User: The target is a bacterial DUF3368 domain-containing protein.

Target sequence: MPDAWIINASPLILFARINRLDLFGQLAPNIHIPATVLEEVSSGAAKDSSAHRAIAWAKAYQCPNIPVPPSVERWDLGPGETQVIARCLAGNFWAVLDDRMARRCISAHNLNMIGSLGVILRAKDRGLIDTAKPWVYKLREAGMYVSEELIQQALAALGEGP

Starting nanobody: QVQLQESGGGLVQAGGSLRLSCAASGSSLSDYLVDWDRQAPGKQRELVATILIRGGTEYADSVKGRFTISRDNAKNTVYLQMNSLKPEDTAVYYCNALKRVGRGFYAEYWGQGTQVTVSS

Predicted starting complex, target first:
Amino acid sequence: MPDAWIINASPLILFARINRLDLFGQLAPNIHIPATVLEEVSSGAAKDSSAHRAIAWAKAYQCPNIPVPPSVERWDLGPGETQVIARCLAGNFWAVLDDRMARRCISAHNLNMIGSLGVILRAKDRGLIDTAKPWVYKLREAGMYVSEELIQQALAALGEGP
Amino acid sequence: QVQLQESGGGLVQAGGSLRLSCAASGSSLSDYLVDWDRQAPGKQRELVATILIRGGTEYADSVKGRFTISRDNAKNTVYLQMNSLKPEDTAVYYCNALKRVGRGFYAEYWGQGTQVTVSS
Repeated sequence: MPDAWIINASPLILFARINRLDLFGQLAPNIHIPATVLEEVSSGAAKDSSAHRAIAWAKAYQCPNIPVPPSVERWDLGPGETQVIARCLAGNFWAVLDDRMARRCISAHNLNMIGSLGVILRAKDRGLIDTAKPWVYKLREAGMYVSEELIQQALAALGEGP
Repeated sequence: QVQLQESGGGLVQAGGSLRLSCAASGSSLSDYLVDWDRQAPGKQRELVATILIRGGTEYADSVKGRFTISRDNAKNTVYLQMNSLKPEDTAVYYCNALKRVGRGFYAEYWGQGTQVTVSS
């Protein structure tokens, strides 16, 4: 069990859009959100009213940025993703992020992560939601980039096939 | 379109060496993050080694010190030098190329895989 989840901008925005930011608090033992991640969410706020809800919710969990090790910096990830991964190297934490290249970096550093799709699947498994399928499709409608093939594989693993 | 072709697999005794090649056609690999992944029977595919666009490398703990990934942009090829091979290295090895093409958008290509079998 990790000490905390370190949450990136994409999951924050997506779960704000589906009105389920509550799932993070119900699933994570603690939550930390780097200052750079909040800056990224804030830069989109004028274009997305859900960003205001994400910022309001996330401020309680804000933590300062930390120095980035060269082994993470050389991946040329986004600034928020970089801070999330740097924190995960400094403690027993799970990264909450969706970016494919960030996932490769996580894997290369033998760190743990959960993506937005995984949060829904874990919520179902923990009994926080009755079925995963409608929430997974709401996430995709909200902007989660995921193939139908991956969705079907994930739902089948939960016994929610077609 | 990028097409990736792995080669260099085969049967080798424990303690032996193999060199895998991932040759690309259709586009230059110089703009891509390139991985070697492997999948043993009944197991999930796992990352083995990564070479970044600027030349940095990362390795899974299980292969550090034994495997070396390298890139030859003139030949449009990425290599995996595998030394001190162990039976647990037995797997199909896949080459993967990944490039960011926009915010949150990627081009990703996989090779068909090459079998590596390490006998005791």

Every structure and outcome here is computed, and none comes from a binding measurement.

The first round is R100S in the binder's CDR3, where the arginine forms a salt bridge with target D99. What happens?

Expert: The design ranks worse, and the starting nanobody remains the running best. No reliable pose emerges, possibly because serine cannot replace the charge pairing with target D99.

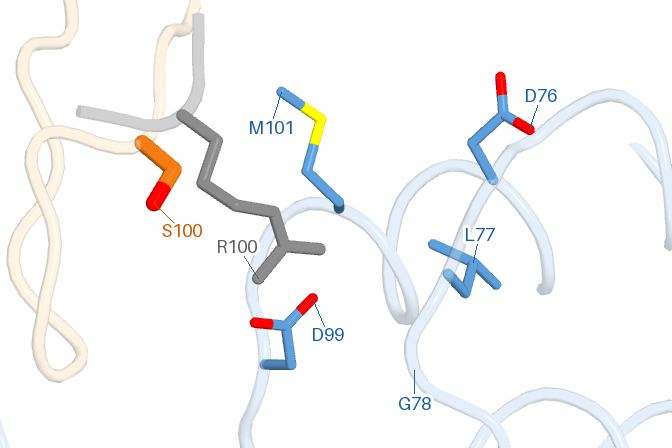
Binder R100S, with the old side chain gray, the new one orange, and target residues including D76, D99 and M101 blue. These views use one predicted model apiece and draw its polar contacts as dashes; the text counts only contacts that most of the models share.

User: What about L33Y, L52W and Y106E together? Binder L33 lies against target W75 and M101, and L52 against target R74 and W75. Binder Y106 hydrogen-bonds to target D99 and contacts target D99, R100 and M101.

Expert: The combination is predicted to be tolerated, ranking about level, and is not kept. The pose shifts: Y33 and W52 hydrogen-bond to the target backbone at D76 and W75, respectively, and both touch target M101. E106 bonds to the backbone of target R100 but sits near the like-charged D99. Binder D35 gains a salt bridge while E58 loses one, so gains and losses may cancel.

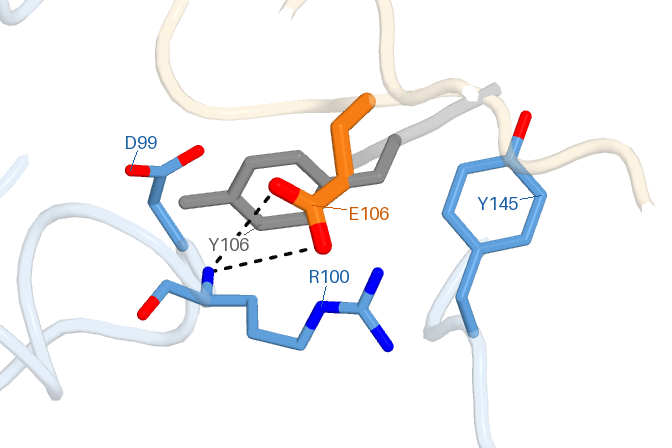
Y106E with target D99, R100 and Y145, the old binder superimposed on the new pose.

User: And L52F alone, replacing that CDR2 leucine against target R74 and W75?

Expert: It ranks far worse and is dropped. The binder cannot be placed with confidence. A rigid ring may fit poorly in the original pose; the larger tryptophan is accommodated, but alongside other substitutions and a shift.

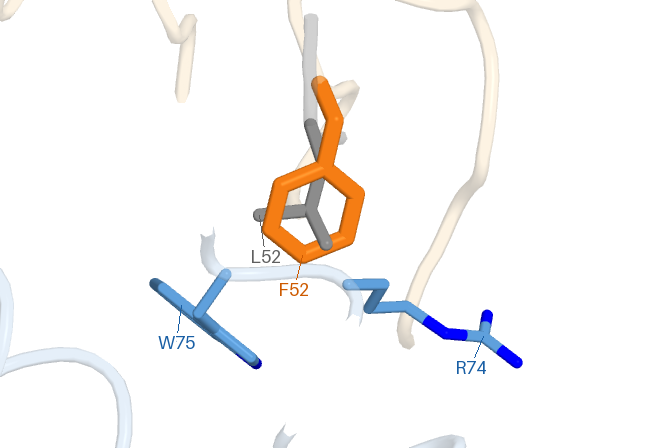
L52F beside target R74 and W75.

User: Next are G56A and Y106N. Binder G56, in CDR2, grazes target R74, while Y106, in CDR3, covers target D99 through M101.

Expert: The ranking hardly moves, so the running best stands. N106 preserves the hydrogen bond to target D99 but loses the ring's packing. A56 settles against target R74 and binder R54 gains a salt bridge to target E73, which may compensate.

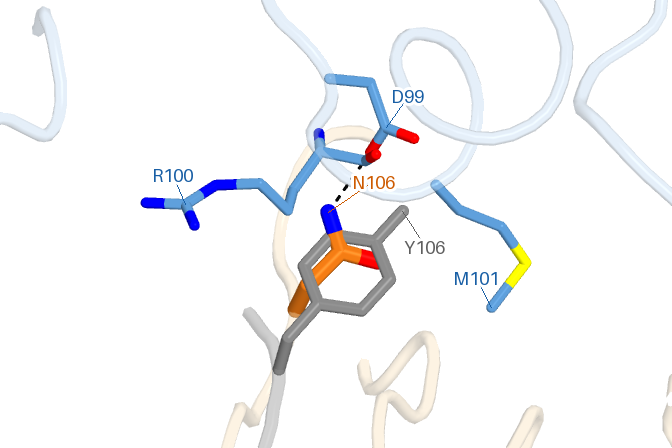
Y106N with target D99, R100 and M101.

User: What if G56A comes with E58Y? Binder E58, also in CDR2, forms a salt bridge with target R74 and touches target W75 and A108.

Expert: This pair is predicted to be advantageous and joins the running best. Y58 hydrogen-bonds to target W75 and the S71 backbone, and rests against target W75, A108 and H109. A56 only brushes target R74. Tyrosine's broad ring and hydroxyl plausibly outweigh the lost salt bridge, though its effect is not isolated.

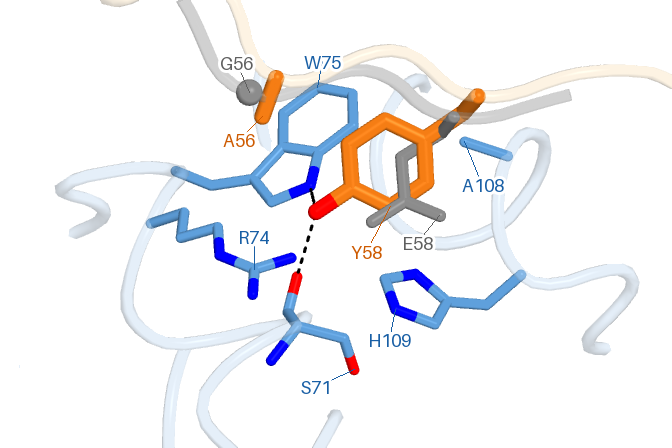
E58Y and G56A with target S71, R74, W75, A108 and H109.

User: How about A107D in CDR3, where the alanine makes no consistent target contact?

Expert: It ranks better and is carried forward. D107 makes no consistent contact either, but binder Y59 gains a backbone hydrogen bond to target N110, which binder D61 now touches too. The benefit may be indirect, through how the binder sits.

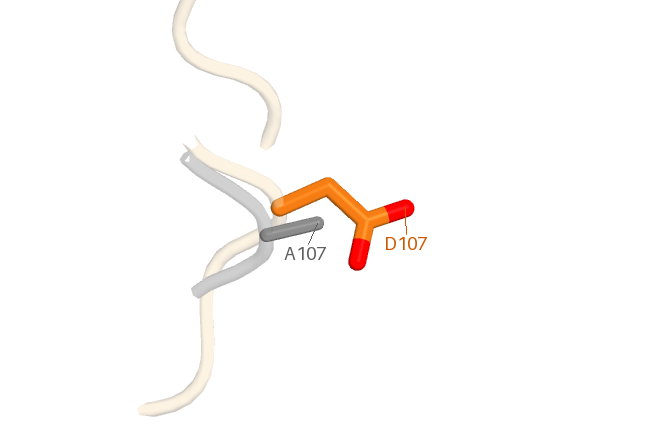
A107D, with no target residue near enough to draw.

User: And V34M in CDR1? The valine also lacks a lasting contact with the target.

Expert: The substitution is predicted to be advantageous and is kept. Methionine gains no lasting contact, so the interface contacts do not explain the improvement.

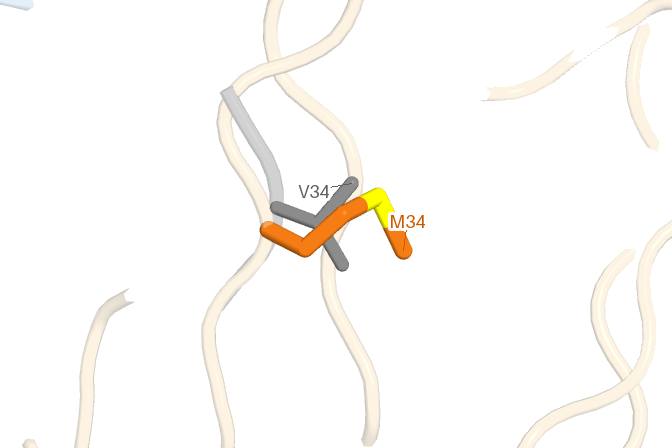
V34M, with no target residue in drawing range.

User: What does G104Q do? This CDR3 glycine just brushes target Y145.

Expert: With a similar ranking, it is predicted to be tolerated but is not adopted. Glutamine also only brushes Y145, suggesting that the longer side chain finds little to grip.

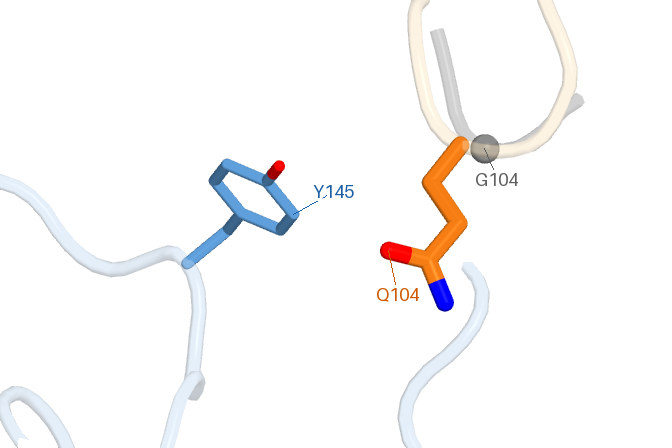
G104Q near target Y145.

User: The next round combines I53P and R54K in CDR2 with G102R in CDR3. None of these positions steadily touches the target in the running best.

Expert: The trio ranks better, and all three are retained. The new residues form no steady target contacts. Target R104 gains packing from binder L33 and loses a salt bridge with binder D37. Proline might stiffen CDR2, but the contacts give no clear explanation, and no single substitution can be credited.

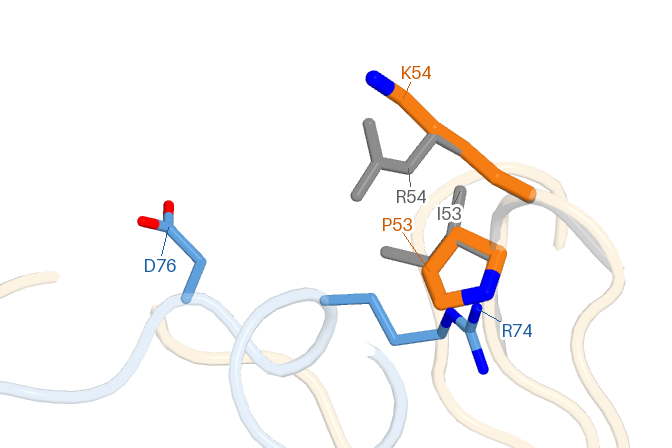
R54K and I53P with target R74 and D76.

User: What about L52R, Y59R and G104S? Binder L52 rests on target R74 and W75, Y59 makes a backbone hydrogen bond to target N110, and G104 has no stable contact.

Expert: This set is predicted to be severely damaging and is discarded. It yields no dependable pose. Arginine at binder position 52 could repel target R74, although the other substitutions may contribute.

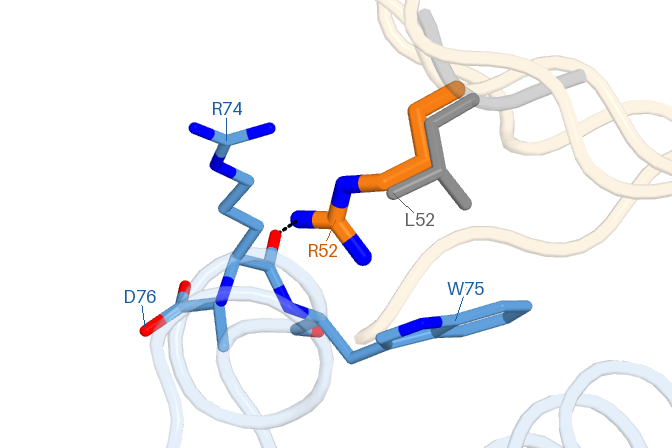
L52R with target R74, W75 and D76.

User: And binder R100F? In the running best, that arginine only skims target D76 and M101.

Expert: It ranks far worse, so arginine stays. There is no trustworthy pose, and such light contacts hardly explain the drop. Since serine also ranks worse, positive charge near target D76 and D99 may matter.

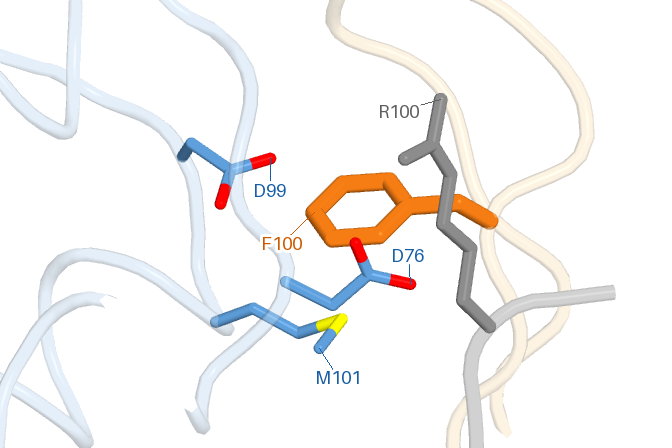
Binder R100F with target D76, D99 and M101.

User: What happens with Y106Q alone? The tyrosine still hydrogen-bonds to target D99 and lies across target D99, R100 and M101.

Expert: The prediction is that it is strongly damaging, and tyrosine is retained. Glutamine keeps the hydrogen bond but loses the packing. Binder L33, N96 and E108 also lose contacts with target R104, though new salt bridges form. The ring probably helps seat the binder; the tolerated asparagine and glutamate variants carry other substitutions that may offset its absence.

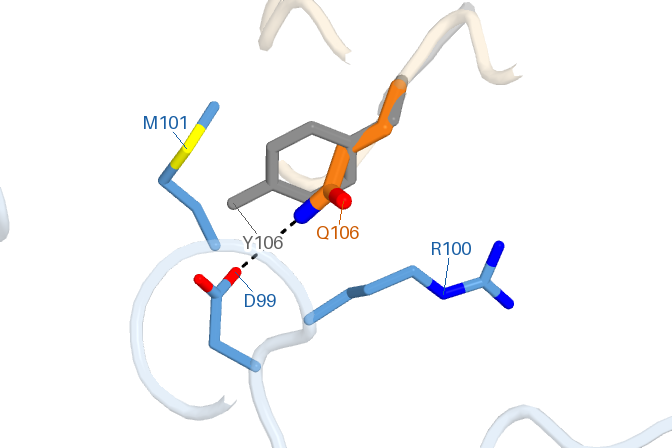
Y106Q with target D99, R100 and M101.

User: How do L52V, Y58K and Y106D fare? On the target, the leucine contacts R74 and W75, the first tyrosine S71, W75, A108 and H109, and the second D99 through M101.

Expert: They rank far worse, leaving the running best unchanged. No convincing pose is found. Losing two rings and placing an acid near target D99 could both hurt, but the effects cannot be separated.

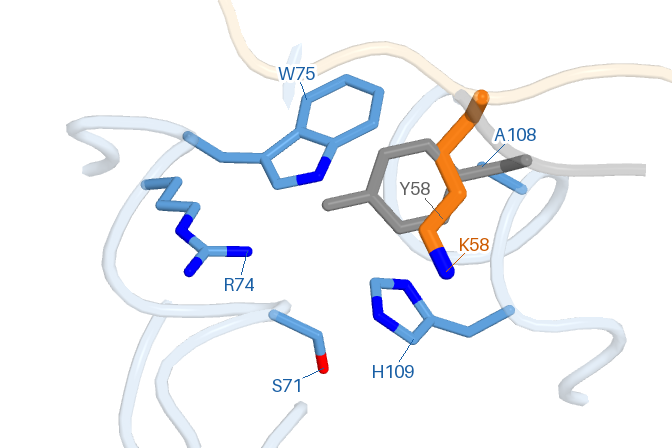
Y58K with target S71, R74, W75, A108 and H109.

User: And F105E in CDR3, where phenylalanine grazes target Y145?

Expert: It ranks about the same and is not carried forward. Glutamate has no persistent target contact, suggesting that the light touch on Y145 contributes little.

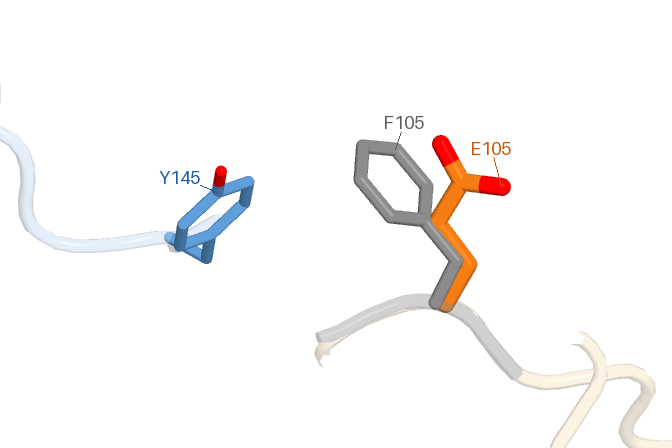
F105E with target Y145.

User: What about L33V, L52Q and Y106F? Binder L33 now rests on target W75 and R104, L52 on target R74 and W75, and Y106 on target D99 through M101.

Expert: Together they are predicted to be highly damaging and are set aside. The pose is too uncertain to assign contacts. Valine has less reach, glutamine is polar, and phenylalanine lacks the hydroxyl available to bond with target D99; any of these might contribute.

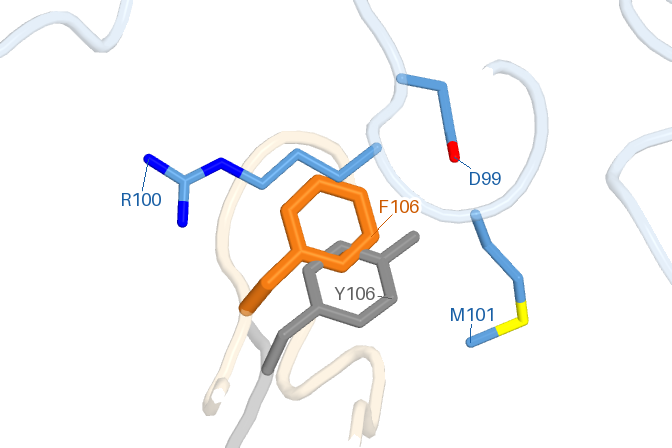
Y106F with target D99, R100 and M101.

User: Which design is best overall?

Expert: The one carrying V34M, I53P, R54K, G56A, E58Y, G102R and A107D. It ranks far better than the start and has a confidently predicted interface.

Its sequence: QVQLQESGGGLVQAGGSLRLSCAASGSSLSDYLMDWDRQAPGKQRELVATILPKGATYYADSVKGRFTISRDNAKNTVYLQMNSLKPEDTAVYYCNALKRVRRGFYDEYWGQGTQVTVSS

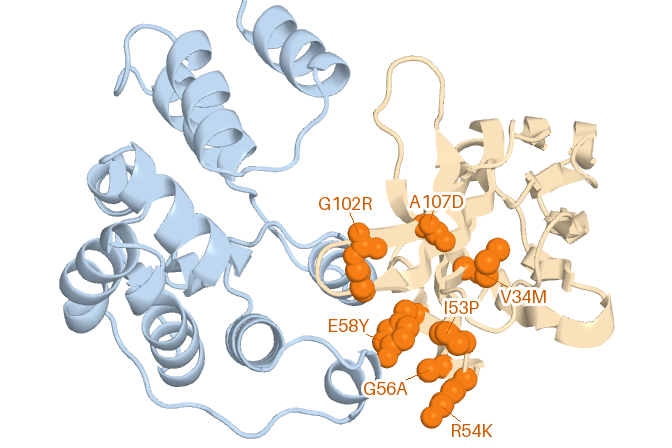
The final complex, target pale blue and binder pale orange, with side chains that differ from the start as orange spheres.

User: What does this target want from a binder?

Expert: The predictions favor surrounding target W75 with binder L33, T50, L52 and Y58: modestly sized side chains for packing, plus a tyrosine that also hydrogen-bonds. Binder L47 covers target S107 and A108, while binder Y59 and D61 hydrogen-bond to target N110.

They also favor acidic partners for the target's helical R100 and R104: binder E108 pairs with both, and D35 with the latter, supported by a hydrogen bond from binder N96. Binder L98 and Y106 supply packing against target R100 and M101, with the tyrosine also bonding to target D99. Arginine is preferred at binder position 100.

The predictions argue against removing that arginine, putting phenylalanine at binder position 52, or giving up the Y106 ring without compensation. Binder positions 104 and 105 appear more permissive, and positions without direct contact, such as 34 and 107, can still improve a design's ranking.